Engineer: The binder covers a patch of strands and loops, mixing hydrophobic and charged side chains, on a cAMP-binding protein from Pseudomonadota.

The target is: MTPVAIHDRHVDNLPGLDYEKFKAGAEIFREGRPGHKAYIVHSGLVEISKVSPTGECVIGYIGAGEIFGEMAPIDEEPRMASARALRDTVCVVVPEDLFRKKVEGAEPFVRDLLQVLVQALRSVSDRLN

The starting antibody Fv is: VH: EVKLQESGPGLVAPSQSLSITCTVSGFSLTFVMLNWVRQPPGKGLEWLGMIWGDDDRDYNSALKSRLSISKDNSKSQVFLKMNSLQTDDTARYYCARTDYKLAPGSMDYWGQGTSVTVSS VL: DIELTQSPASLAVSLGQRATISCRASKSLSSRSGKLMFWYQQKPGQPPKLLIYLASKRASGVPDRFWGSGSGTDFTLNIHPVEEEDAATYYCQHFNGVTVTFGAGTKLEIK

Backbone model:
């Protein structure tokens, strides 16, 4: 059994999901601003950056099938980094209220596990800076 | 161990088509980009195109009308097809991996290349 | 698409001296686009080897005597001190998010 992967580049026809398109160079969100959406890259490439003493520093790249921007709607902290489309990019949008309803409806063990994983990911990301 | 190996026809007549296979191991084609680059004898490198993990393709604009790149993830193979060969298509053809986590556009692993001669 | 002009086409450098190889873009690159500049070393009979990525970062196993710098239209690869094994052809490369461009190459010889 092969699951329908988020890697499928034909996201335009996925029922019940919103998507957003970003032209190359477009800012998707900015470090320090409130964040309400998570994004899954359907096609394209996203550049993640943070401000450092020497200016803006690229800290990672997010490709098709990968999620980004997920921490702000989970822990309700501001965006920890900026995101910008490096090339024309199509994302599936996961709005905060849909995400929150799914988390609230999960078994308590699953909810607790998600919080642990988010904290672990944020800790690892902070050390990479 | 990351490995790339090109396999091609060696000698091809003018006006015919070229087909080259890149077989990879030690990584998944789903999470990288794969490039085709050629080098005519005694000359520099020329990028031909690439296929992305999501099957999107980009081609050298001057050659785009003659090129087709495809892949088979289950066989760990990437394919280059070039139509309407001329003698100036004689070159060594390489496949090269881009791990965009390192940097998009970098080519961190290369095959040894396969020599293609276009001659009557 | 941009064009990359490498200079010089060839140079000969004494052991222990400094080699500087230039790569000039046909139009000024923004700060972000200019970071997608790469350098390769190619010895005869071998495929190219990545030396520098993101304009200034050394690839794994590349010694400190290699470094890249530059912005706008002007990018350089520096080798100091030059050693015998550095005899090779060096290529710059840019990625604009869609297409890849290589420079024509610079052949380094040890005199």
């Amino acid at each position: 059994m092969t699951p329908v992967a988020i890697h499928d580049r034909h996201v335009d026809n996925l029922p019940g999901l919103d998507y957003e398109k970003f032209k190359a160079g477009a800012e998707i969100f900015r470090e320090g601003r409130p964040g309400h959406k998570a994004y899954i890259v359907h096609s394209g490439l996203v550049e993640i950056s943070k401000v450092s003493p020497t200016g803006e520093c690229v800290i990672g790249y997010i490709g098709a099938g990968e999620i980004f921007g997920e921490m702000a709607p989970i822990d309700e902290e501001p965006r920890m980094a900026s995101a910008r489309a490096l090339r024309d990019t199509v994302c599936v949008v996961v709005p905060e209220d849909l995400f929150r309803k799914k988390v609230e409806g999960a078994e308590p063990f699953v909810r607790d596990l998600l919080q642990v994983l988010v904290q672990a990911l944020r800790s690892v990301s902070d050390r990479l800076n | 161990e990351v490995k790339l190996q090109e396999s091609g026809p060696g000698l091809v007549a003018p006006s015919q088509s070229l087909s080259i296979t890149c077989t990879v191991s030690g990584f998944s084609l789903t999470f990288v980009m794969l490039n085709w680059v050629r080098q005519p004898p005694g000359k520099g490198l020329e990028w031909l195109g690439m296929i992305w993990g999501d099957d999107d393709r980009d081609y050298n604009s001057a050659l785009k009308s003659r090129l087709s790149i495809s892949k088979d993830n289950s066989k760990s193979q990437v394919f280059l097809k070039m139509n309407s060969l001329q003698t100036d298509d004689t070159a060594r053809y390489y496949c090269a991996r881009t791990d965009y986590k390192l940097a998009p556009g970098s080519m961190d692993y290369w095959g040894q290349g396969t020599s293609v001669t276009v001659s009557s | 698409d941009i064009e990359l002009t490498q200079s010089p086409a060839s140079l000969a450098v004494s052991l222990g001296q400094r080699a500087t190889i230039s790569c000039r873009a046909s139009k000024s690159l923004s700060s972000r686009s200019g970071k997608l500049m790469f350098w390769y070393q190619q010895k005869p009979g071998q495929p190219p080897k990545l030396l520098i990525y993101l304009a200034s970062k050394r690839a794994s196993g590349v010694p400190d005597r290699f470094w890249g710098s530059g912005s706008g239209t002007d990018f350089t690869l520096n080798i100091h001190p030059v050693e015998e094994e550095d005899a090779a052809t060096y290529y710059c490369q840019h990625f604009n998010g869609v297409t890849v461009t290589f420079g024509a190459g610079t052949k380094l010889e040890i005199k």

Analyst: All structures, and all verdicts on whether a substitution helps or harms binding, are computed rather than measured. Numbering runs sequentially along each chain.

Engineer: What does heavy Met33Ser do in CDR-H1?

Analyst: The starting design has no reliable placement, so the methionine's contacts are unknown. The modelled interface deteriorates, with no dependable structure to explain why.

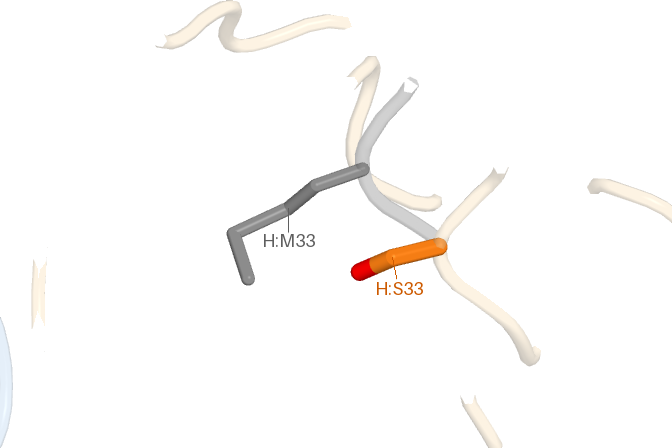
Heavy Met33Ser, with no target residue near enough to draw; close-ups show old side chains gray, new ones orange and target residues blue. Throughout, dashed lines are the polar contacts of just the one model drawn; the text follows the consensus of the predictions, so the two can differ.

Engineer: And heavy Pro104Gly/light Leu36Ile, in CDR-H3 and CDR-L1?

Analyst: Their original contacts are also unknown. Again the modelled interface deteriorates and placement stays uncertain. The start remains the reference, our best design so far.

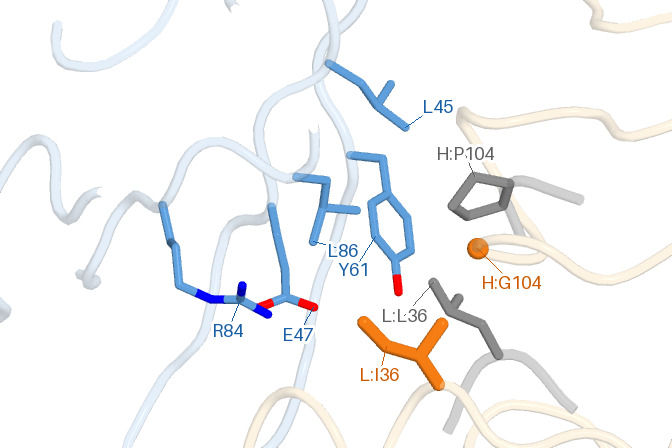
Heavy Pro104Gly/light Leu36Ile near target Leu45, Tyr61 and Leu86.

Engineer: What about heavy Leu102Ile/light Arg32His, in the same loops?

Analyst: From that unplaced start, the modelled interface improves, and both substitutions enter the reference. Light His32 hydrogen-bonds to target Glu47, Glu56 and Arg84, while heavy Ile102 grazes target Tyr61. Histidine may suit this mixed-charge patch better than a long cation, though neither substitution is tested alone.

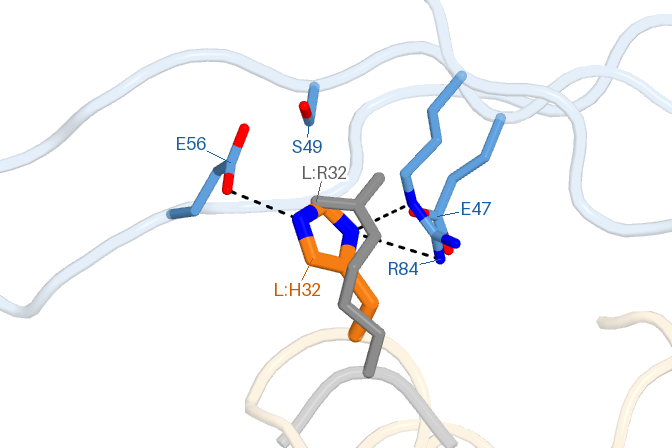
Light Arg32His among target Glu47, Glu56 and Arg84.

Engineer: How does light Gly97Tyr fare in CDR-L3?

Analyst: The glycine's backbone hydrogen-bonds to target Arg87. With tyrosine, the modelled interface deteriorates. The bond survives and the ring meets target Leu86, but heavy Pro104 and light Leu36 lose that leucine, suggesting the ring displaces useful packing.

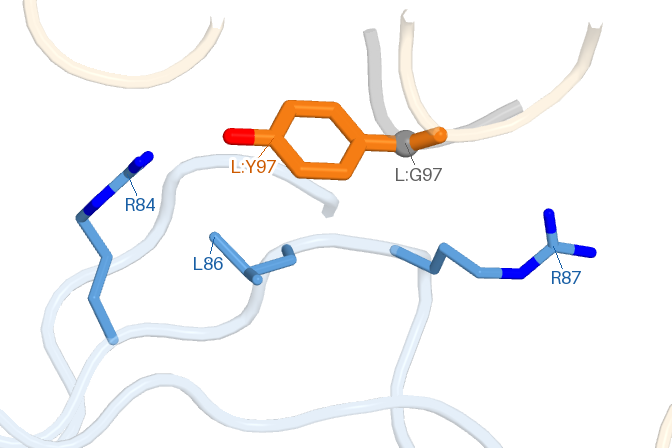
Light Gly97Tyr beside target Arg84, Leu86 and Arg87.

Engineer: And heavy Asp56Leu/light Leu54Asn?

Analyst: The CDR-H2 aspartate forms a salt bridge with target Arg87; the CDR-L2 leucine brushes target Tyr61. The modelled interface holds about level, so the reference stays. Heavy Leu56 rests against Arg87, and light Asn54 has no stable contact. That bridge appears replaceable.

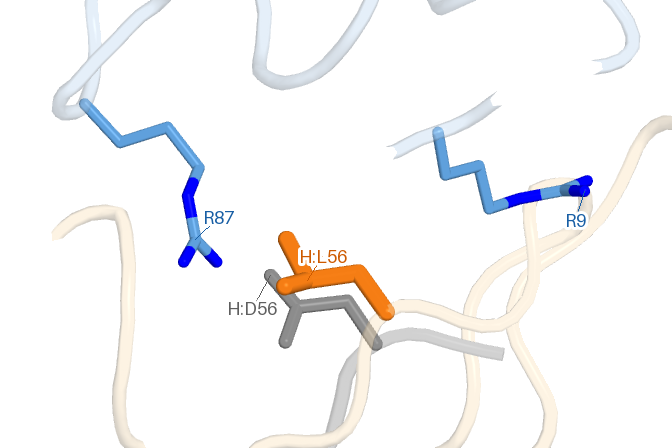
Heavy Asp56Leu with target Arg9 and Arg87.

Engineer: What comes of heavy Lys101Pro/light Lys35Tyr?

Analyst: Heavy Lys101 bonds to the backbone of target Tyr61 and pairs with target Glu66; light Lys35 just reaches target Glu56. The modelled interface deteriorates sharply, leaving no reliable placement. Proline lacks both the charge and any hydrogen-bond donor, a plausible cause, though the tyrosine may contribute.

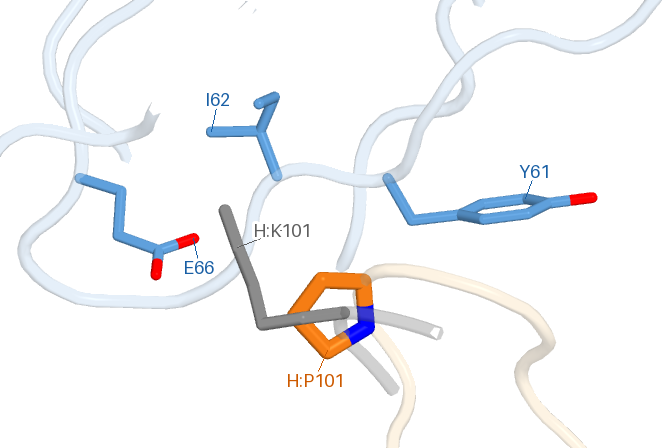
Heavy Lys101Pro near target Tyr61, Ile62 and Glu66.

Engineer: And heavy Tyr100Lys/Ile102Asp, both in CDR-H3?

Analyst: The tyrosine lies against target Leu45 and Gly63 and hydrogen-bonds to target Glu66; the isoleucine skims target Tyr61. Here the modelled interface deteriorates greatly, and new contacts cannot be assigned. Burying charges against this partly hydrophobic surface is probably costly.

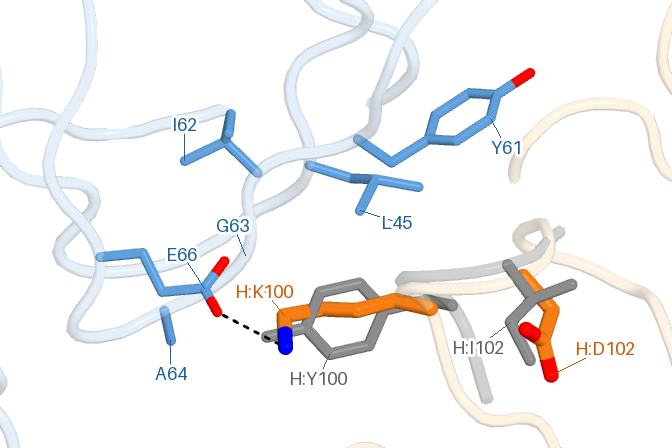
Heavy Tyr100Lys/Ile102Asp with target Leu45, Tyr61, Gly63 and Glu66.

Engineer: What about heavy Tyr100Leu/Pro104Ile?

Analyst: The proline shares target Leu45 with that tyrosine and also covers target Tyr61 and Leu86. The modelled interface deteriorates severely, and placement becomes uncertain. Hydrophobicity alone seems insufficient: the aromatic ring, the proline's rigidity or both may matter.

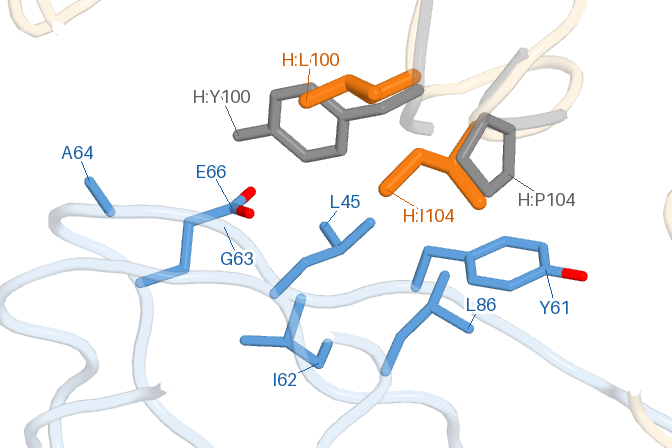
Heavy Tyr100Leu/Pro104Ile, overlaid on the earlier design's pose, near target Leu45, Tyr61 and Leu86.

Engineer: What does light Val98Trp do?

Analyst: This CDR-L3 valine only grazes target Arg87, and the modelled interface comes out about even. Tryptophan contacts target Ala24 and Arg87, but heavy Lys101 loses its bond to target Tyr61 and its packing against target Glu66. Gains and losses may cancel; the reference keeps valine.

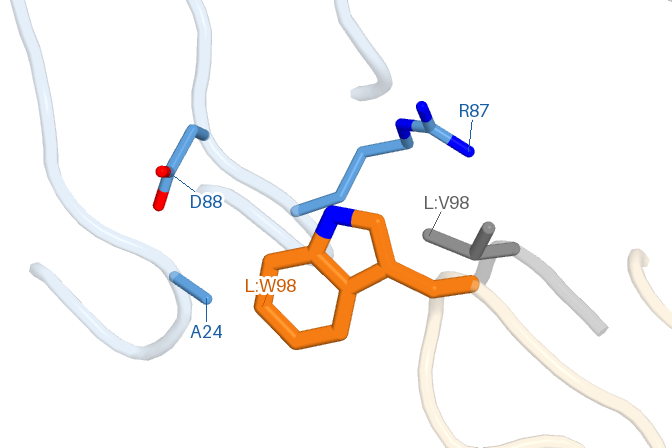
Light Val98Trp beside target Ala24, Arg87 and Asp88.

Engineer: And the trial of heavy Asp55Ser/Tyr100Val?

Analyst: The CDR-H2 aspartate has no lasting contact, whereas the tyrosine meets target Leu45, Gly63 and Glu66. The modelled interface deteriorates steeply, with no trustworthy pose. Losing the ring is the likelier cause, since valine cannot span the same surface.

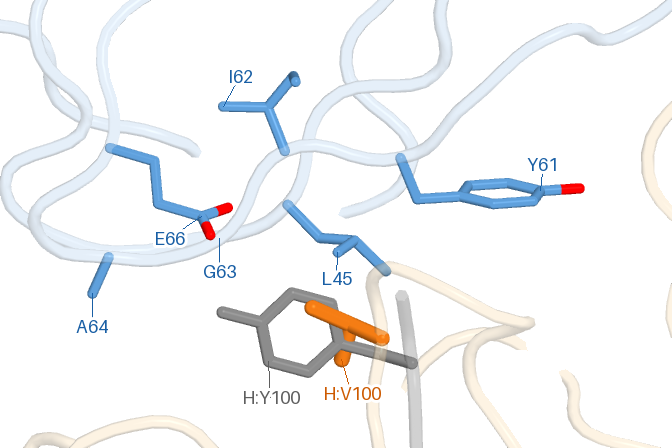
Heavy Tyr100Val near target Leu45, Gly63 and Glu66.

Engineer: How about light His32Tyr/Leu54Met?

Analyst: The histidine bonds to target Glu47, Glu56 and Arg84, while the leucine skims target Tyr61. The modelled interface deteriorates greatly and the pose is unresolved. Tyrosine may be too long for histidine's polar network, although methionine's effect is not separated.

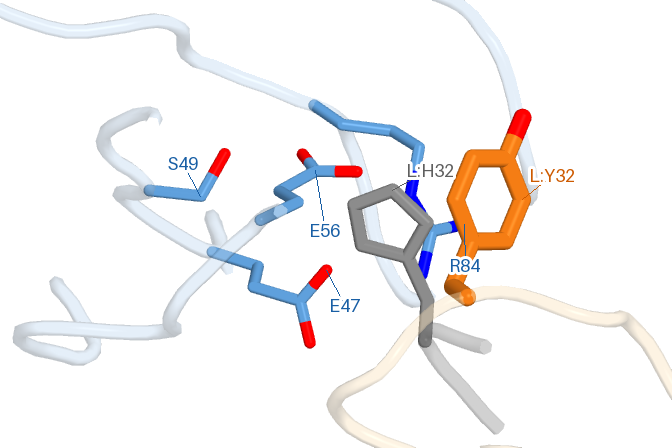
Light His32Tyr among target Glu47, Glu56 and Arg84.

Engineer: What happens with heavy Asp54Trp/light Ala55Leu?

Analyst: The CDR-H2 aspartate touches target Ala64; the CDR-L2 alanine has no steady partner. The modelled interface improves, and both substitutions join the reference. Heavy Trp54 covers target Gly63 and Ala64, while light Leu55 stays unengaged. Heavy Asp56 loses its salt bridge, and heavy Pro104 and light Leu36 lose target Leu86. A broad ring over small residues may outweigh those losses, but the credit belongs to the pair.

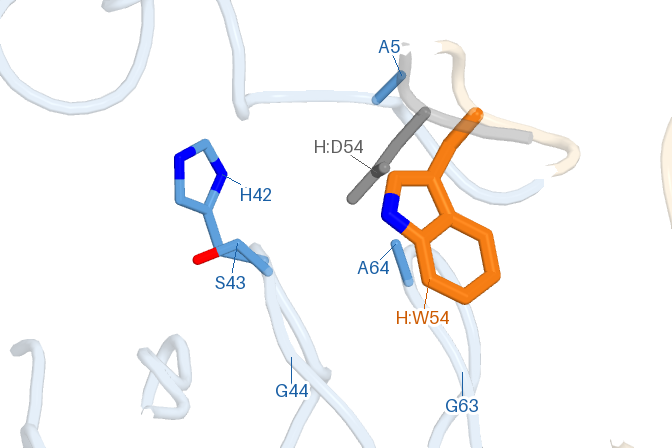
Heavy Asp54Trp with target Gly44, Gly63 and Ala64.

Engineer: And heavy Asp58Gly/Pro104Glu?

Analyst: The CDR-H2 aspartate pairs with target Arg87, and the proline sits against target Leu45 and Tyr61. The modelled interface deteriorates drastically, without a settled placement. Removing a salt bridge and putting charge on a hydrophobic patch could each hurt.

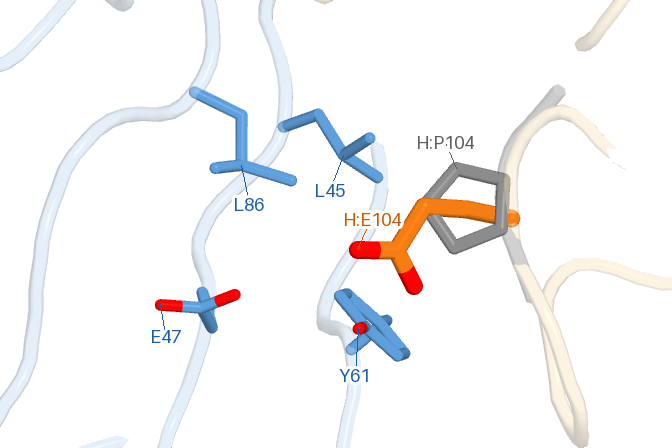
Heavy Pro104Glu, overlaid on the earlier design's pose, near target Leu45, Glu47 and Tyr61.

Engineer: What about light Val98Gly?

Analyst: Valine scarcely reaches target Arg87. The modelled interface is essentially unchanged, and the reference stands. Glycine makes similarly marginal contact, so this side chain probably contributes little.

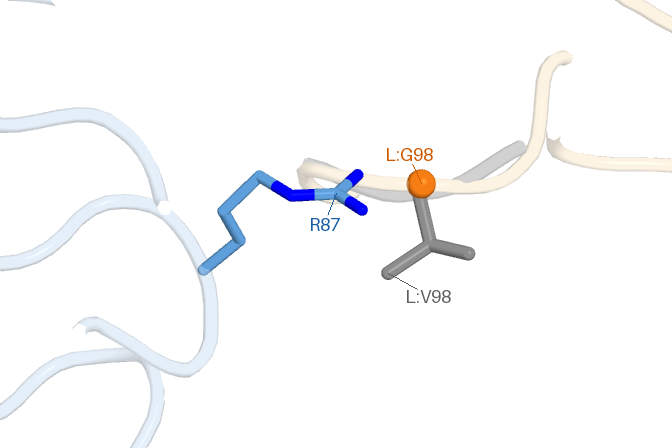
Light Val98Gly beside target Arg87.

Engineer: How does heavy Trp52Glu/Trp54Phe fare?

Analyst: In CDR-H2, Trp52 lies against target Leu45 and Arg87, and Trp54 against target Gly63 and Ala64. The modelled interface deteriorates sharply, with no credible pose. Reduced aromatic surface is a likely reason, though either position could be responsible.

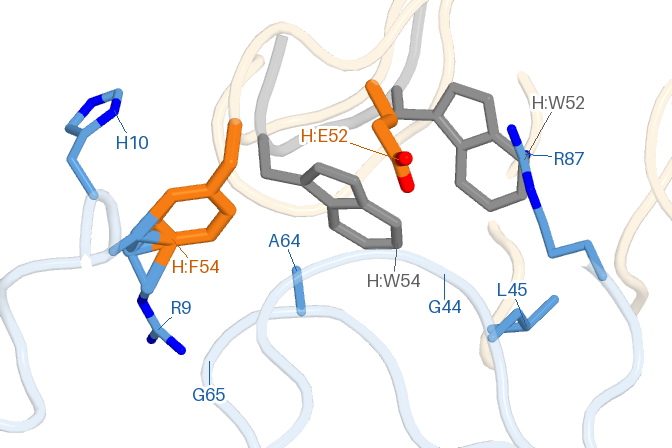
Heavy Trp52Glu/Trp54Phe near target Leu45, Ala64 and Arg87.

Engineer: And light Leu36Tyr?

Analyst: This CDR-L1 leucine now only brushes target Tyr61. The modelled interface improves, making this the reference. Light Tyr36 hydrogen-bonds to target Glu47 and Tyr61 and nestles against target Tyr61 and Leu86. Glu47 also gains a salt bridge with light Lys35 while losing its bond to light His32. Tyrosine probably fits because its ring serves the hydrophobic patch and its hydroxyl the polar edge.

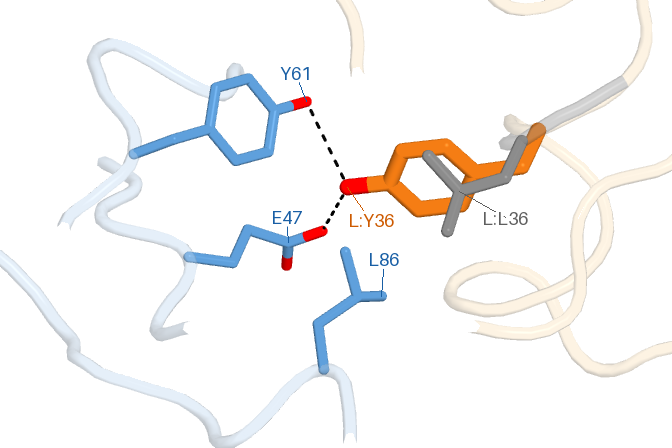
Light Leu36Tyr with target Glu47, Tyr61 and Leu86.

Engineer: What does heavy Met107Phe/light Val98Asp do?

Analyst: The CDR-H3 methionine has no persistent target contact, and the valine grazes target Arg87. The modelled interface stays much the same, so neither is kept. Phenylalanine remains unengaged and aspartate hardly reaches the arginine, suggesting both positions are peripheral.

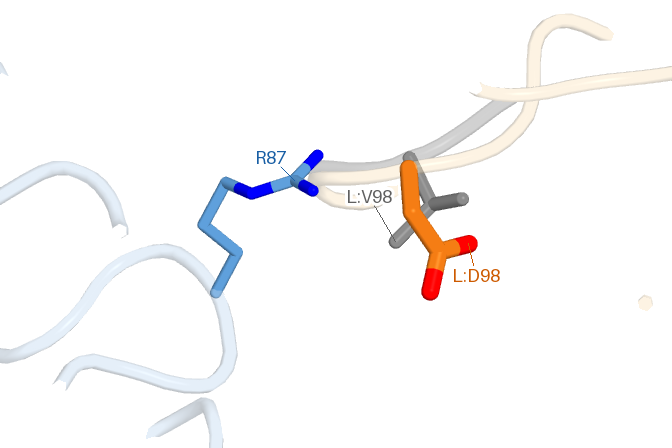
Light Val98Asp beside target Arg87.

Engineer: Which design is best overall?

Analyst: It carries heavy Asp54Trp/Leu102Ile and light Arg32His/Leu36Tyr/Ala55Leu. Its modelled interface improves greatly on the start and is predicted with moderate confidence.

Its sequence is: VH: EVKLQESGPGLVAPSQSLSITCTVSGFSLTFVMLNWVRQPPGKGLEWLGMIWGWDDRDYNSALKSRLSISKDNSKSQVFLKMNSLQTDDTARYYCARTDYKIAPGSMDYWGQGTSVTVSS VL: DIELTQSPASLAVSLGQRATISCRASKSLSSHSGKYMFWYQQKPGQPPKLLIYLLSKRASGVPDRFWGSGSGTDFTLNIHPVEEEDAATYYCQHFNGVTVTFGAGTKLEIK

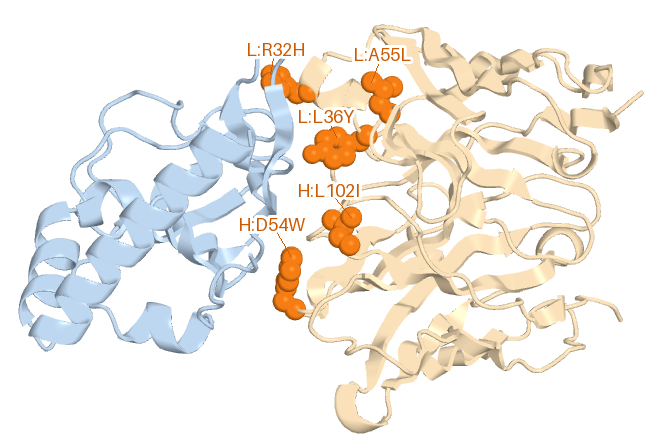
The final complex, target pale blue and binder pale orange, with side chains that differ from the start as orange spheres.

Engineer: What does this target want from a binder?

Analyst: The predictions favor rings over target Leu45, Tyr61, Gly63, Ala64 and Leu86, supplied by heavy Trp52, Trp54, Tyr100 and Pro104 and light Tyr36. Of these, only Tyr36 has its benefit isolated by a single substitution.

Around that center, they favor matched polar partners: heavy Lys101 for target Glu66, heavy Asp58 for target Arg87, light Lys35 for target Glu47, and compact light His32 for target Glu56 and Arg84. Light Gly97, whose backbone meets target Arg87, seems best left small, whereas light position 98 tolerates varied side chains.

Judging from paired substitutions, the predictions disfavor trading the central rings for aliphatic or charged side chains, enlarging light His32, or removing the charges of heavy Asp58 and Lys101.